Q: The target is bacterial Tail protein X: MKALIHITRDGERWDAIAWRYWRDVAELPRLLTANPHLAARPTLPSGQRVVVPIIDRREAVVSTARLPPWRR

The starting design is a 75-residue minibinder: SEVPILVDDYTVFVRLESRGILRVTVEDSNGRRYDYIFRRKTGRLTGSSKLSPKLIRDIADIFARYYEPIVEQLQ

Backbone model:
């Protein structure tokens, strides 16, 4: 399991944290599932330790060269 | 300040040494510590030879991919 620990500033939003680390707010449920004690509100008080799972994009990134550009 | 990163059984502590350079301490499950430097310019984590090359590569990849948000938190 790989994760970053993010220390919040006052009023930080869950979707902003997801965007900052993943550039993808669709993964928000993964962030909330990793932080059940904090998940009740859309914003967070300062000083909270948010577990940010590291997303492994291996299957999307490593295999993207299957089709050469001239065959698309 | 110091930001922890969790990698399997290891805890990785990061400090901002200077622009483009992070000081890194990797702690194993027994509390033993191993010191490294990450350089943004090269994307390399260099230091102790006692941890596996795969672990070192995994950690370096995290720092390269998440460099901006990590440094923002350290400031």
């Amino acid at each position: 399991m790989k994760a970053l620990i993010h220390i919040t500033r006052d009023g930080e939003r869950w979707d902003a944290i997801a965007w900052r680390y993943w550039r993808d707010v669709a993964e928000l449920p993964r962030l909330l599932t990793a932080n059940p004690h904090l998940a009740a509100r859309p914003t967070l008080p300062s000083g909270q330790r948010v577990v940010v799972p590291i997303i492994d994009r291996r299957e999307a990134v490593v295999s993207t060269a299957r089709l050469p550009p001239w065959r698309r | 300040s110091e930001v922890p990163i969790l990698v399997d059984d290891y805890t990785v502590f990061v400090r901002l040494e200077s622009r483009g350079i992070l000081r890194v301490t990797v702690e194993d499950s027994n509390g033993r510590r191993y010191d490294y430097i990450f350089r943004r310019k090269t994307g390399r984590l260099t230091g102790s030879s006692k941890l596996s090359p795969k672990l070192i590569r995994d950690i370096a990849d995290i720092f390269a991919r998440y460099y901006e948000p990590i440094v923002e938190q350290l400031q």

How does it sit on the target?

A: Every structure and outcome here is a computational prediction rather than a measurement. The binder's first strand pairs with a target strand: binder P4, L6 and the loop residue D8 form backbone hydrogen bonds with target I5, A3 and M1, respectively. Between them, binder I5 touches target L4, and binder V7 touches target K2.

The binder's helix lies alongside. Its I62, Y66, P69 and I70 cover a largely hydrophobic target patch that includes L4, Y21, W22 and I54. Around that patch, binder D58 and E72 form salt bridges with target K2 and R20, while binder R65 and Q73 hydrogen-bond to the target backbone.

Q: Binder E72, in the helix, pairs with target R20. What does E72Q do?

A: The swap is computed to be neutral, so the parent stays. Q72 only grazes target R9 and R20, which suggests that the salt bridge adds little.

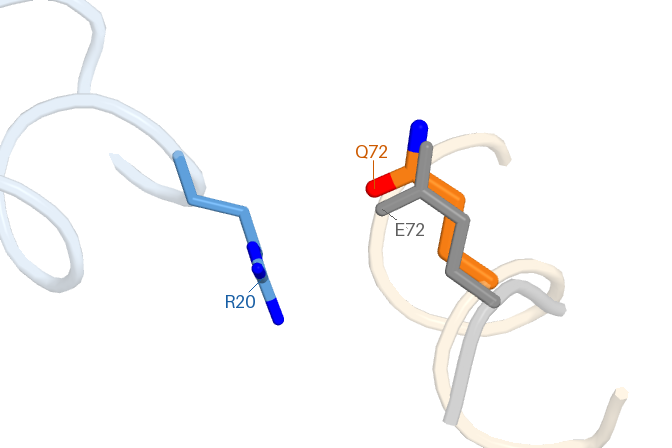
Binder swap E72Q beside target R20, with the old side chain gray, the new one orange and target residues blue. Throughout, dashed lines are the polar contacts of just the one model drawn; some don't hold up in repeat predictions, and the text doesn't count them.

Q: Nearby, binder I70 rests against target L4. What about I70S?

A: This is computed to be strongly unfavorable. The variant has no reliable placement on the target, probably because small, polar serine cannot replace isoleucine's hydrophobic packing.

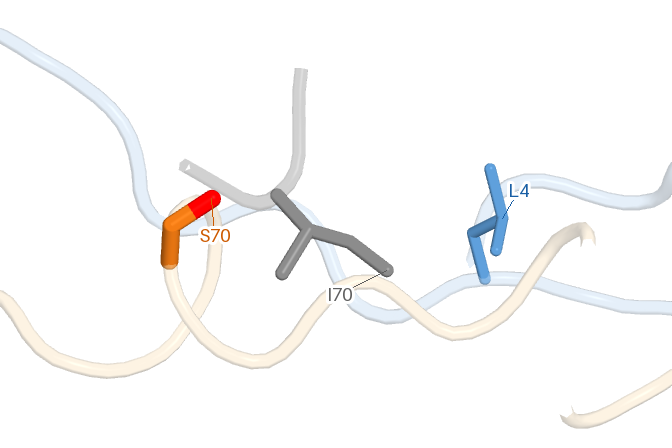
Binder swap I70S beside target L4.

Q: The binder's helix residue Y66 touches target L4, Y21, W22 and I54. How does Y66M fare?

A: It is computed to be unfavorable. Methionine keeps target Y21 and I54 but loses L4 and W22, so a flexible chain seems to cover this patch less well than a broad ring.

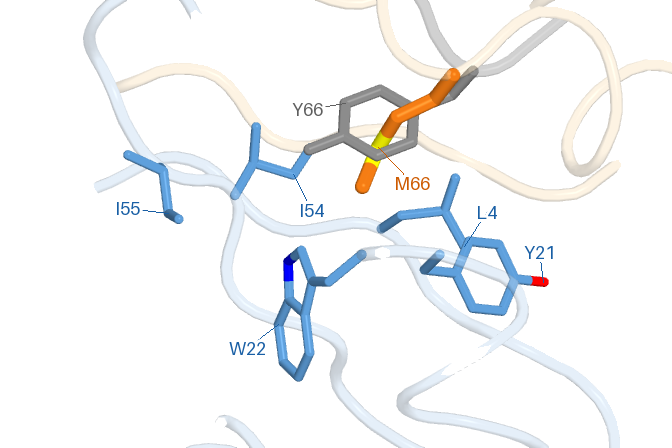
Binder swap Y66M among target L4, Y21, W22, I54 and I55.

Q: And Y66H, against that same patch?

A: Histidine is computed to be highly unfavorable, and no dependable pose emerges. A ring alone apparently falls short when it is smaller and more polar than tyrosine's.

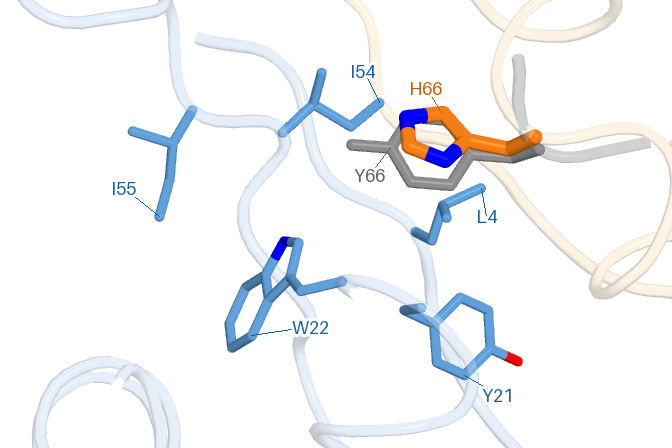
Binder swap Y66H among target L4, Y21, W22, I54 and I55.

Q: In the first strand, binder P4 touches target I5 and shares a backbone hydrogen bond with it. What happens with P4T?

A: The variant is computed to be strongly favorable and becomes the parent. T4 makes the same contacts, so they don't explain the gain. Threonine suits strands, whereas proline lacks a backbone NH and restricts backbone shape, so the swap may steady the pairing strand.

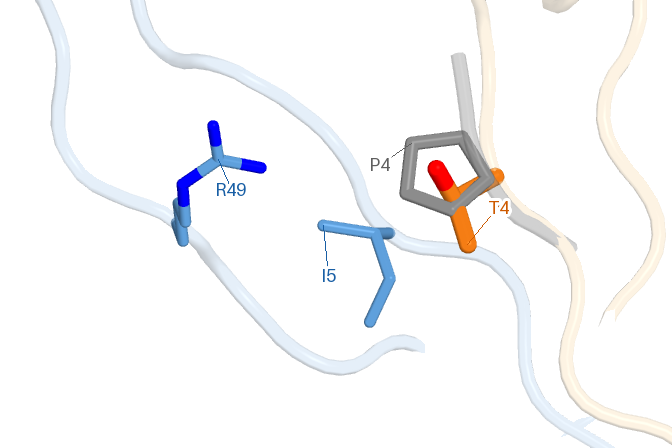
Binder swap P4T with target I5 and R49.

Q: Binder P53, in the helix, has no lasting target contact. What about P53K?

A: The effect is computed to be neutral, and P53 stays. Lysine finds no steady partner either, presumably because it lies away from the interface.

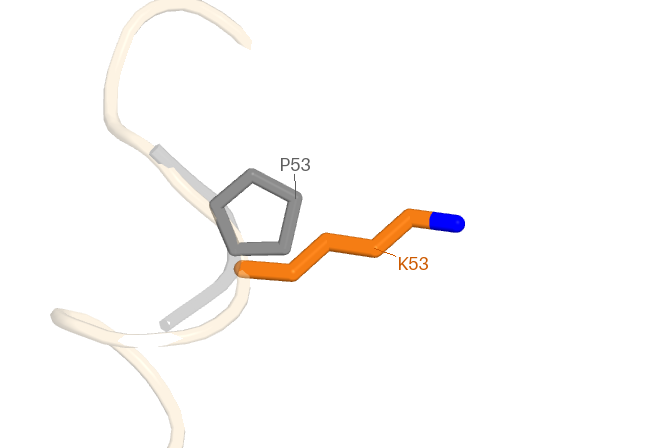
Binder swap P53K, with no target residue close enough to draw.

Q: Near the helix's end, binder Q73 lies against target H6 and I7 and hydrogen-bonds to the I7 backbone. How does Q73L do?

A: It is computed to be very unfavorable, leaving the binder's placement uncertain. Leucine's side chain cannot form hydrogen bonds, so losing the link to the target backbone is a likely cause.

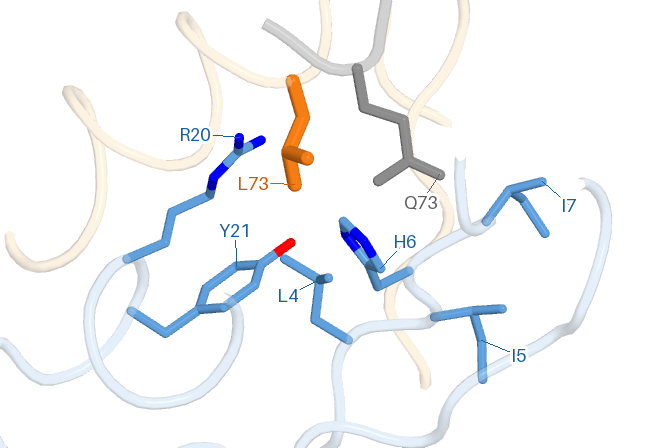
Binder swap Q73L near target H6, I7, R20 and Y21.

Q: Binder S48 sits in a loop without steady target contact. Does S48D matter?

A: This one is computed to be neutral and is not kept. Aspartate also makes no lasting contact, so its charge is probably too distant to matter.

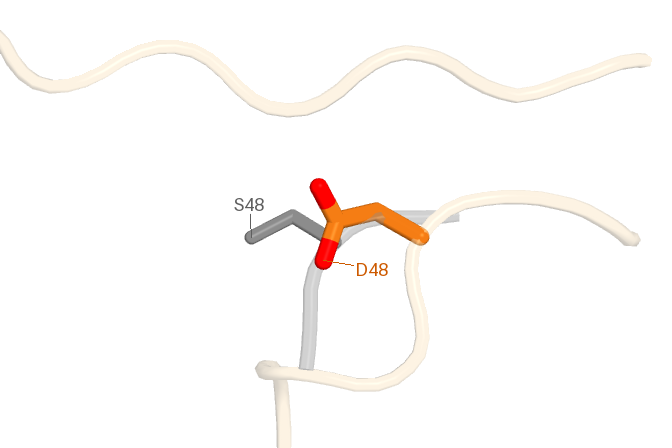
Binder swap S48D, with no target residue nearby.

Q: In the pairing strand, binder V7 leans on target K2. What does V7E do?

A: Glutamate there is computed to be strongly unfavorable. No trustworthy pose results, despite the chance to pair with lysine. Valine's preference for strands and its nonpolar contact with the lysine chain may count for more than opposite charges.

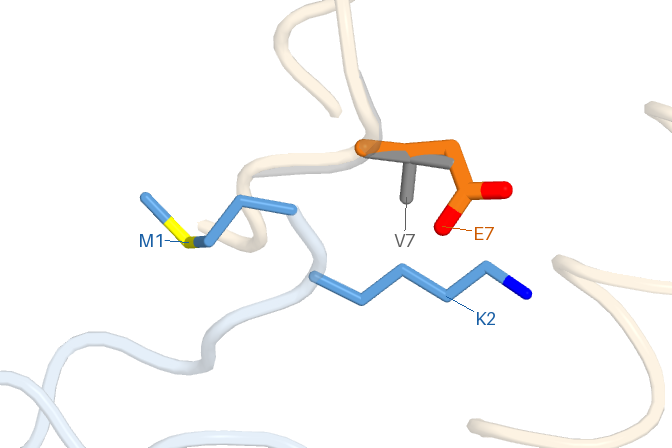
Binder swap V7E near target M1 and K2, with the variant laid onto the parent's pose.

Q: The binder's loop residue D8 hydrogen-bonds to the backbone of target M1 through both its backbone and its side chain. And D8L?

A: That swap is computed to be highly unfavorable. The backbone pairing survives, but the side-chain bond goes, and binder V7 loses target K2. Aspartate seems to help pin this end of the strand.

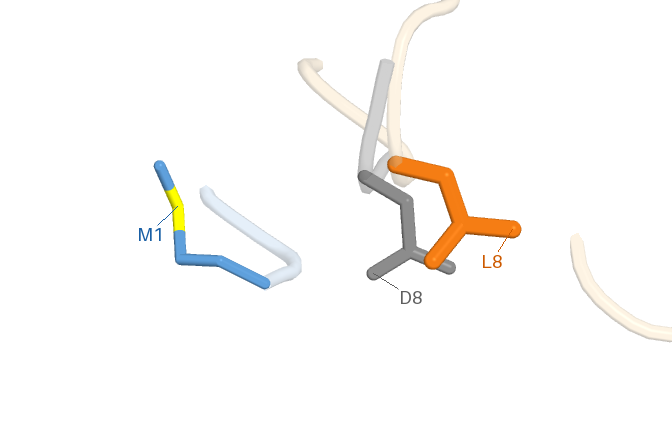
Binder swap D8L beside target M1.

Q: In the helix, binder P69 touches target R20 and Y21, I70 touches target L4, and E72 pairs with target R20. What about P69V, I70L and E72Q together?

A: The combination is computed to be unfavorable. V69 keeps proline's partners, but L70 only brushes target L4, and Q72 has no steady contact. Binder Y66 loses target W22 and a bond it makes in the parent to the target I55 backbone. Binder Q73 trades its bond to target I7 for one to R20, and binder I62 gains target K2. The helix may sit less snugly, though no single swap can be blamed.

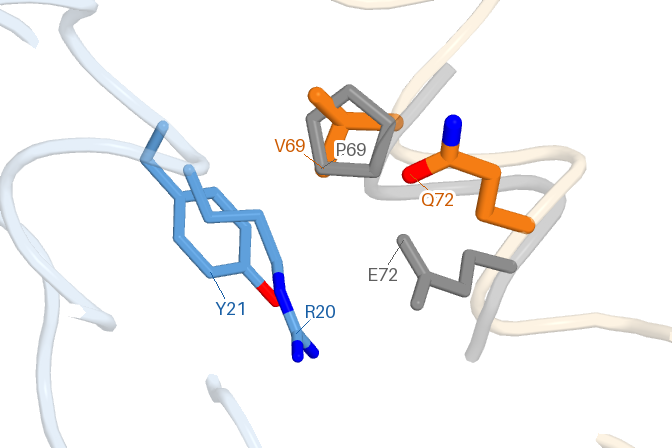
Binder swaps P69V and E72Q with target R20 and Y21.

Q: Back at binder Q73, which meets target H6 and I7, how does Q73W fare?

A: Tryptophan is computed to be strongly unfavorable, with no reliable pose. Like leucine, it probably cannot reproduce glutamine's bond to the target backbone, and its bulk may add crowding.

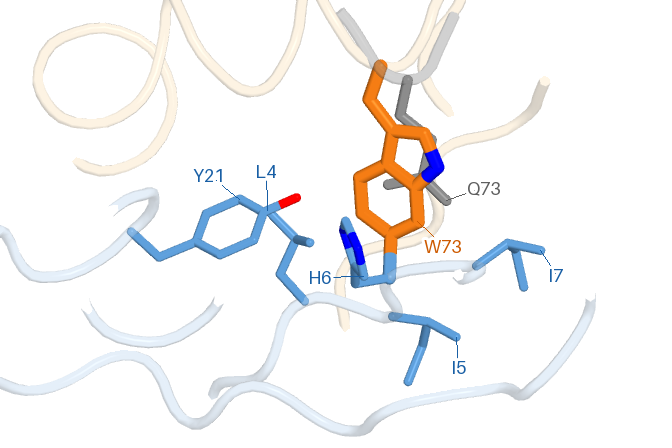
Binder swap Q73W near target L4, I5, H6, I7 and Y21.

Q: Binder R65 and Y66 both bond to the target I55 backbone. R65 also touches target D56, Y66 covers target Y21, W22 and I54, and E72 pairs with target R20. What do R65A, Y66L and E72A do?

A: Together they are computed to be unfavorable. A65 has no lasting contact, L66 keeps only target I54, and A72 skims target R9, although the backbone of binder Q75 gains a bond to that arginine. Thinner coverage of the patch and the lost bonds to target I55 are plausible causes, but the swaps' effects cannot be separated.

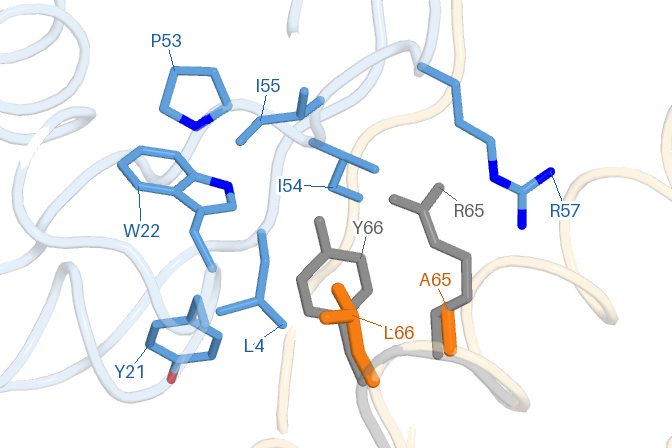
Binder swaps Y66L and R65A near target Y21, W22, I54 and I55.

Q: Binder V7 meets target K2, E72 meets target R20, and Q73 meets target H6 and I7. What about V7Y, E72W and Q73W?

A: This variant is computed to be very unfavorable and cannot be placed with confidence. Q73W fares similarly alone and could be enough to explain it, so little can be concluded about the other swaps.

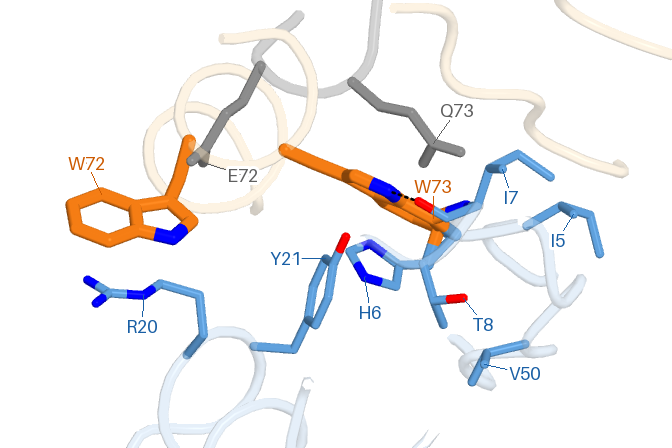
Binder swaps Q73W and E72W near target H6, I7, R20 and Y21.

Q: In the helix, binder D58 forms a salt bridge with target K2, R65 bonds to target I55, and Y66 covers the hydrophobic patch. How do D58E, R65N and Y66H fare?

A: The set is computed to be strongly unfavorable. E58 hardly reaches target K2, N65 has no steady partner, and H66 only grazes target Y21 and I54. Given its result alone, Y66H may account for much of this.

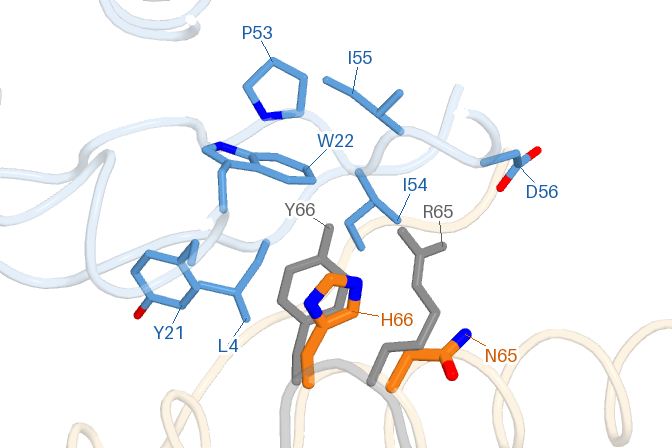
Binder swaps Y66H and R65N near target Y21, W22, I54, I55 and D56.

Q: Binder I21, in the third strand, and V71, in the helix, lack steady target contacts, while E72 pairs with target R20. What about I21L, V71M and E72D?

A: These swaps are computed to be favorable, and all join T4 in the new parent. L21 and M71 still make no lasting target contact. D72 gives up the salt bridge while its backbone bonds to target R9, and binder Y66 loses target W22. The new bond or altered packing within the binder might help, but no variant isolates either.

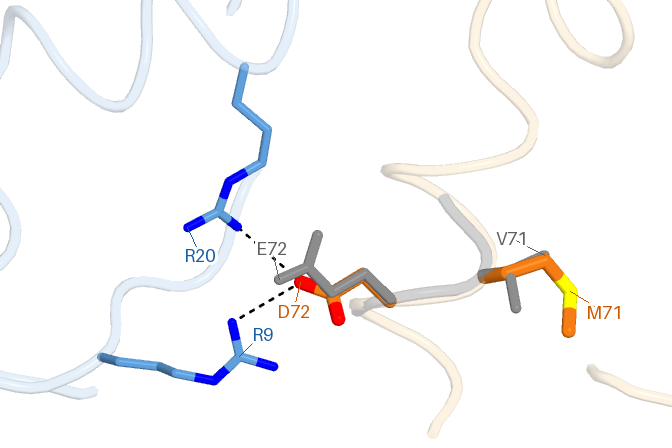
Binder swaps E72D and V71M with target R9 and R20.

Q: Binder L6 pairs with target A3 and touches target I5, D8 bonds to target M1, and R65 bonds to the target I55 backbone. What happens with L6K, D8E and R65F?

A: The result is computed to be unfavorable. K6 keeps the backbone pairing but loses target I5, while E8 retains the bonds to target M1. F65 drops its hydrogen bond and lies against target R57 and P68. Binder V3 gains contact with target L4 as binder Y66 loses it. The new packing apparently fails to offset the losses, though each swap's share is unknown.

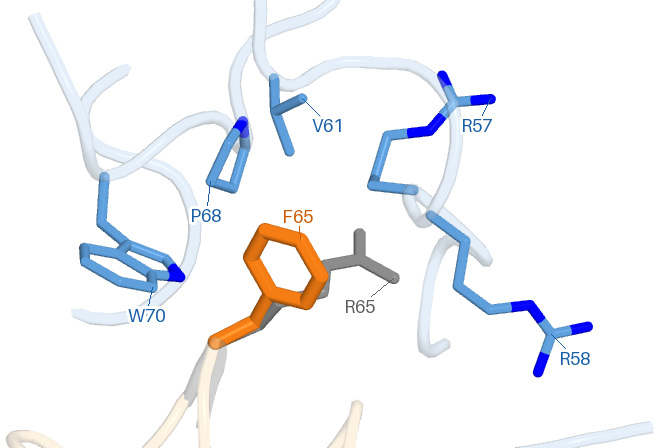
Binder swap R65F near target R57, R58, V61, P68 and W70, with the parent laid onto the new pose.

Q: Binder I56, in the helix, has no steady target contact. What does I56V do?

A: It is computed to be neutral, so the parent stands. Valine also stays off the target, and the binder seems to tolerate the smaller side chain.

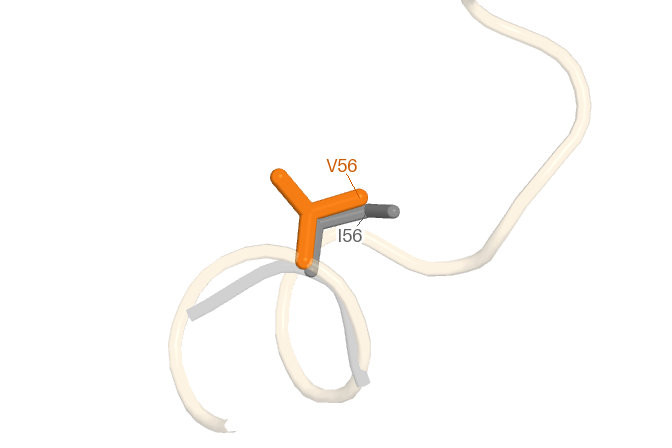
Binder swap I56V, with no target residue in range.

Q: Which design comes out best overall?

A: It is the one carrying P4T, I21L, V71M and E72D: SEVTILVDDYTVFVRLESRGLLRVTVEDSNGRRYDYIFRRKTGRLTGSSKLSPKLIRDIADIFARYYEPIMDQLQ

Relative to the start, it is computed to be strongly favorable, and its interface is predicted with confidence.

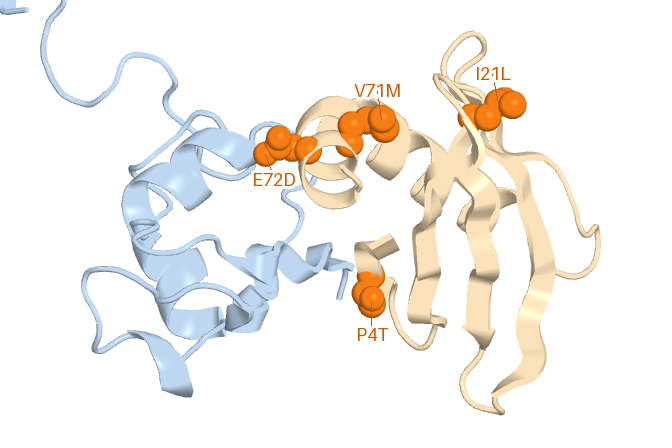
The final complex, with the target pale blue, the binder pale orange and side chains that differ from the start as orange spheres.

Q: What does this target want from a binder?

A: The predictions favor a strand that pairs with the target backbone from M1 to I5. On the binder, that means threonine over proline at position 4, valine at 7 against target K2, and a hydrogen-bond acceptor such as aspartate at 8. Binder I5 and L6 add nonpolar packing.

They also favor a helix that covers target L4, Y21 and I54, with a large aromatic residue at binder position 66 and a hydrophobic one at 70, supported by binder I62 and P69. Glutamine at 73 ties the helix to the target backbone. Binder R65 does so too, though its own worth is never isolated.

The swaps to avoid on the binder are those that shrink Y66, make I70 small and polar, put a negative charge at V7, or replace D8 or Q73 with hydrophobic side chains. The salt bridge to target R20 appears dispensable, and the swaps at binder positions 48, 53 and 56, away from the interface, make little predicted difference.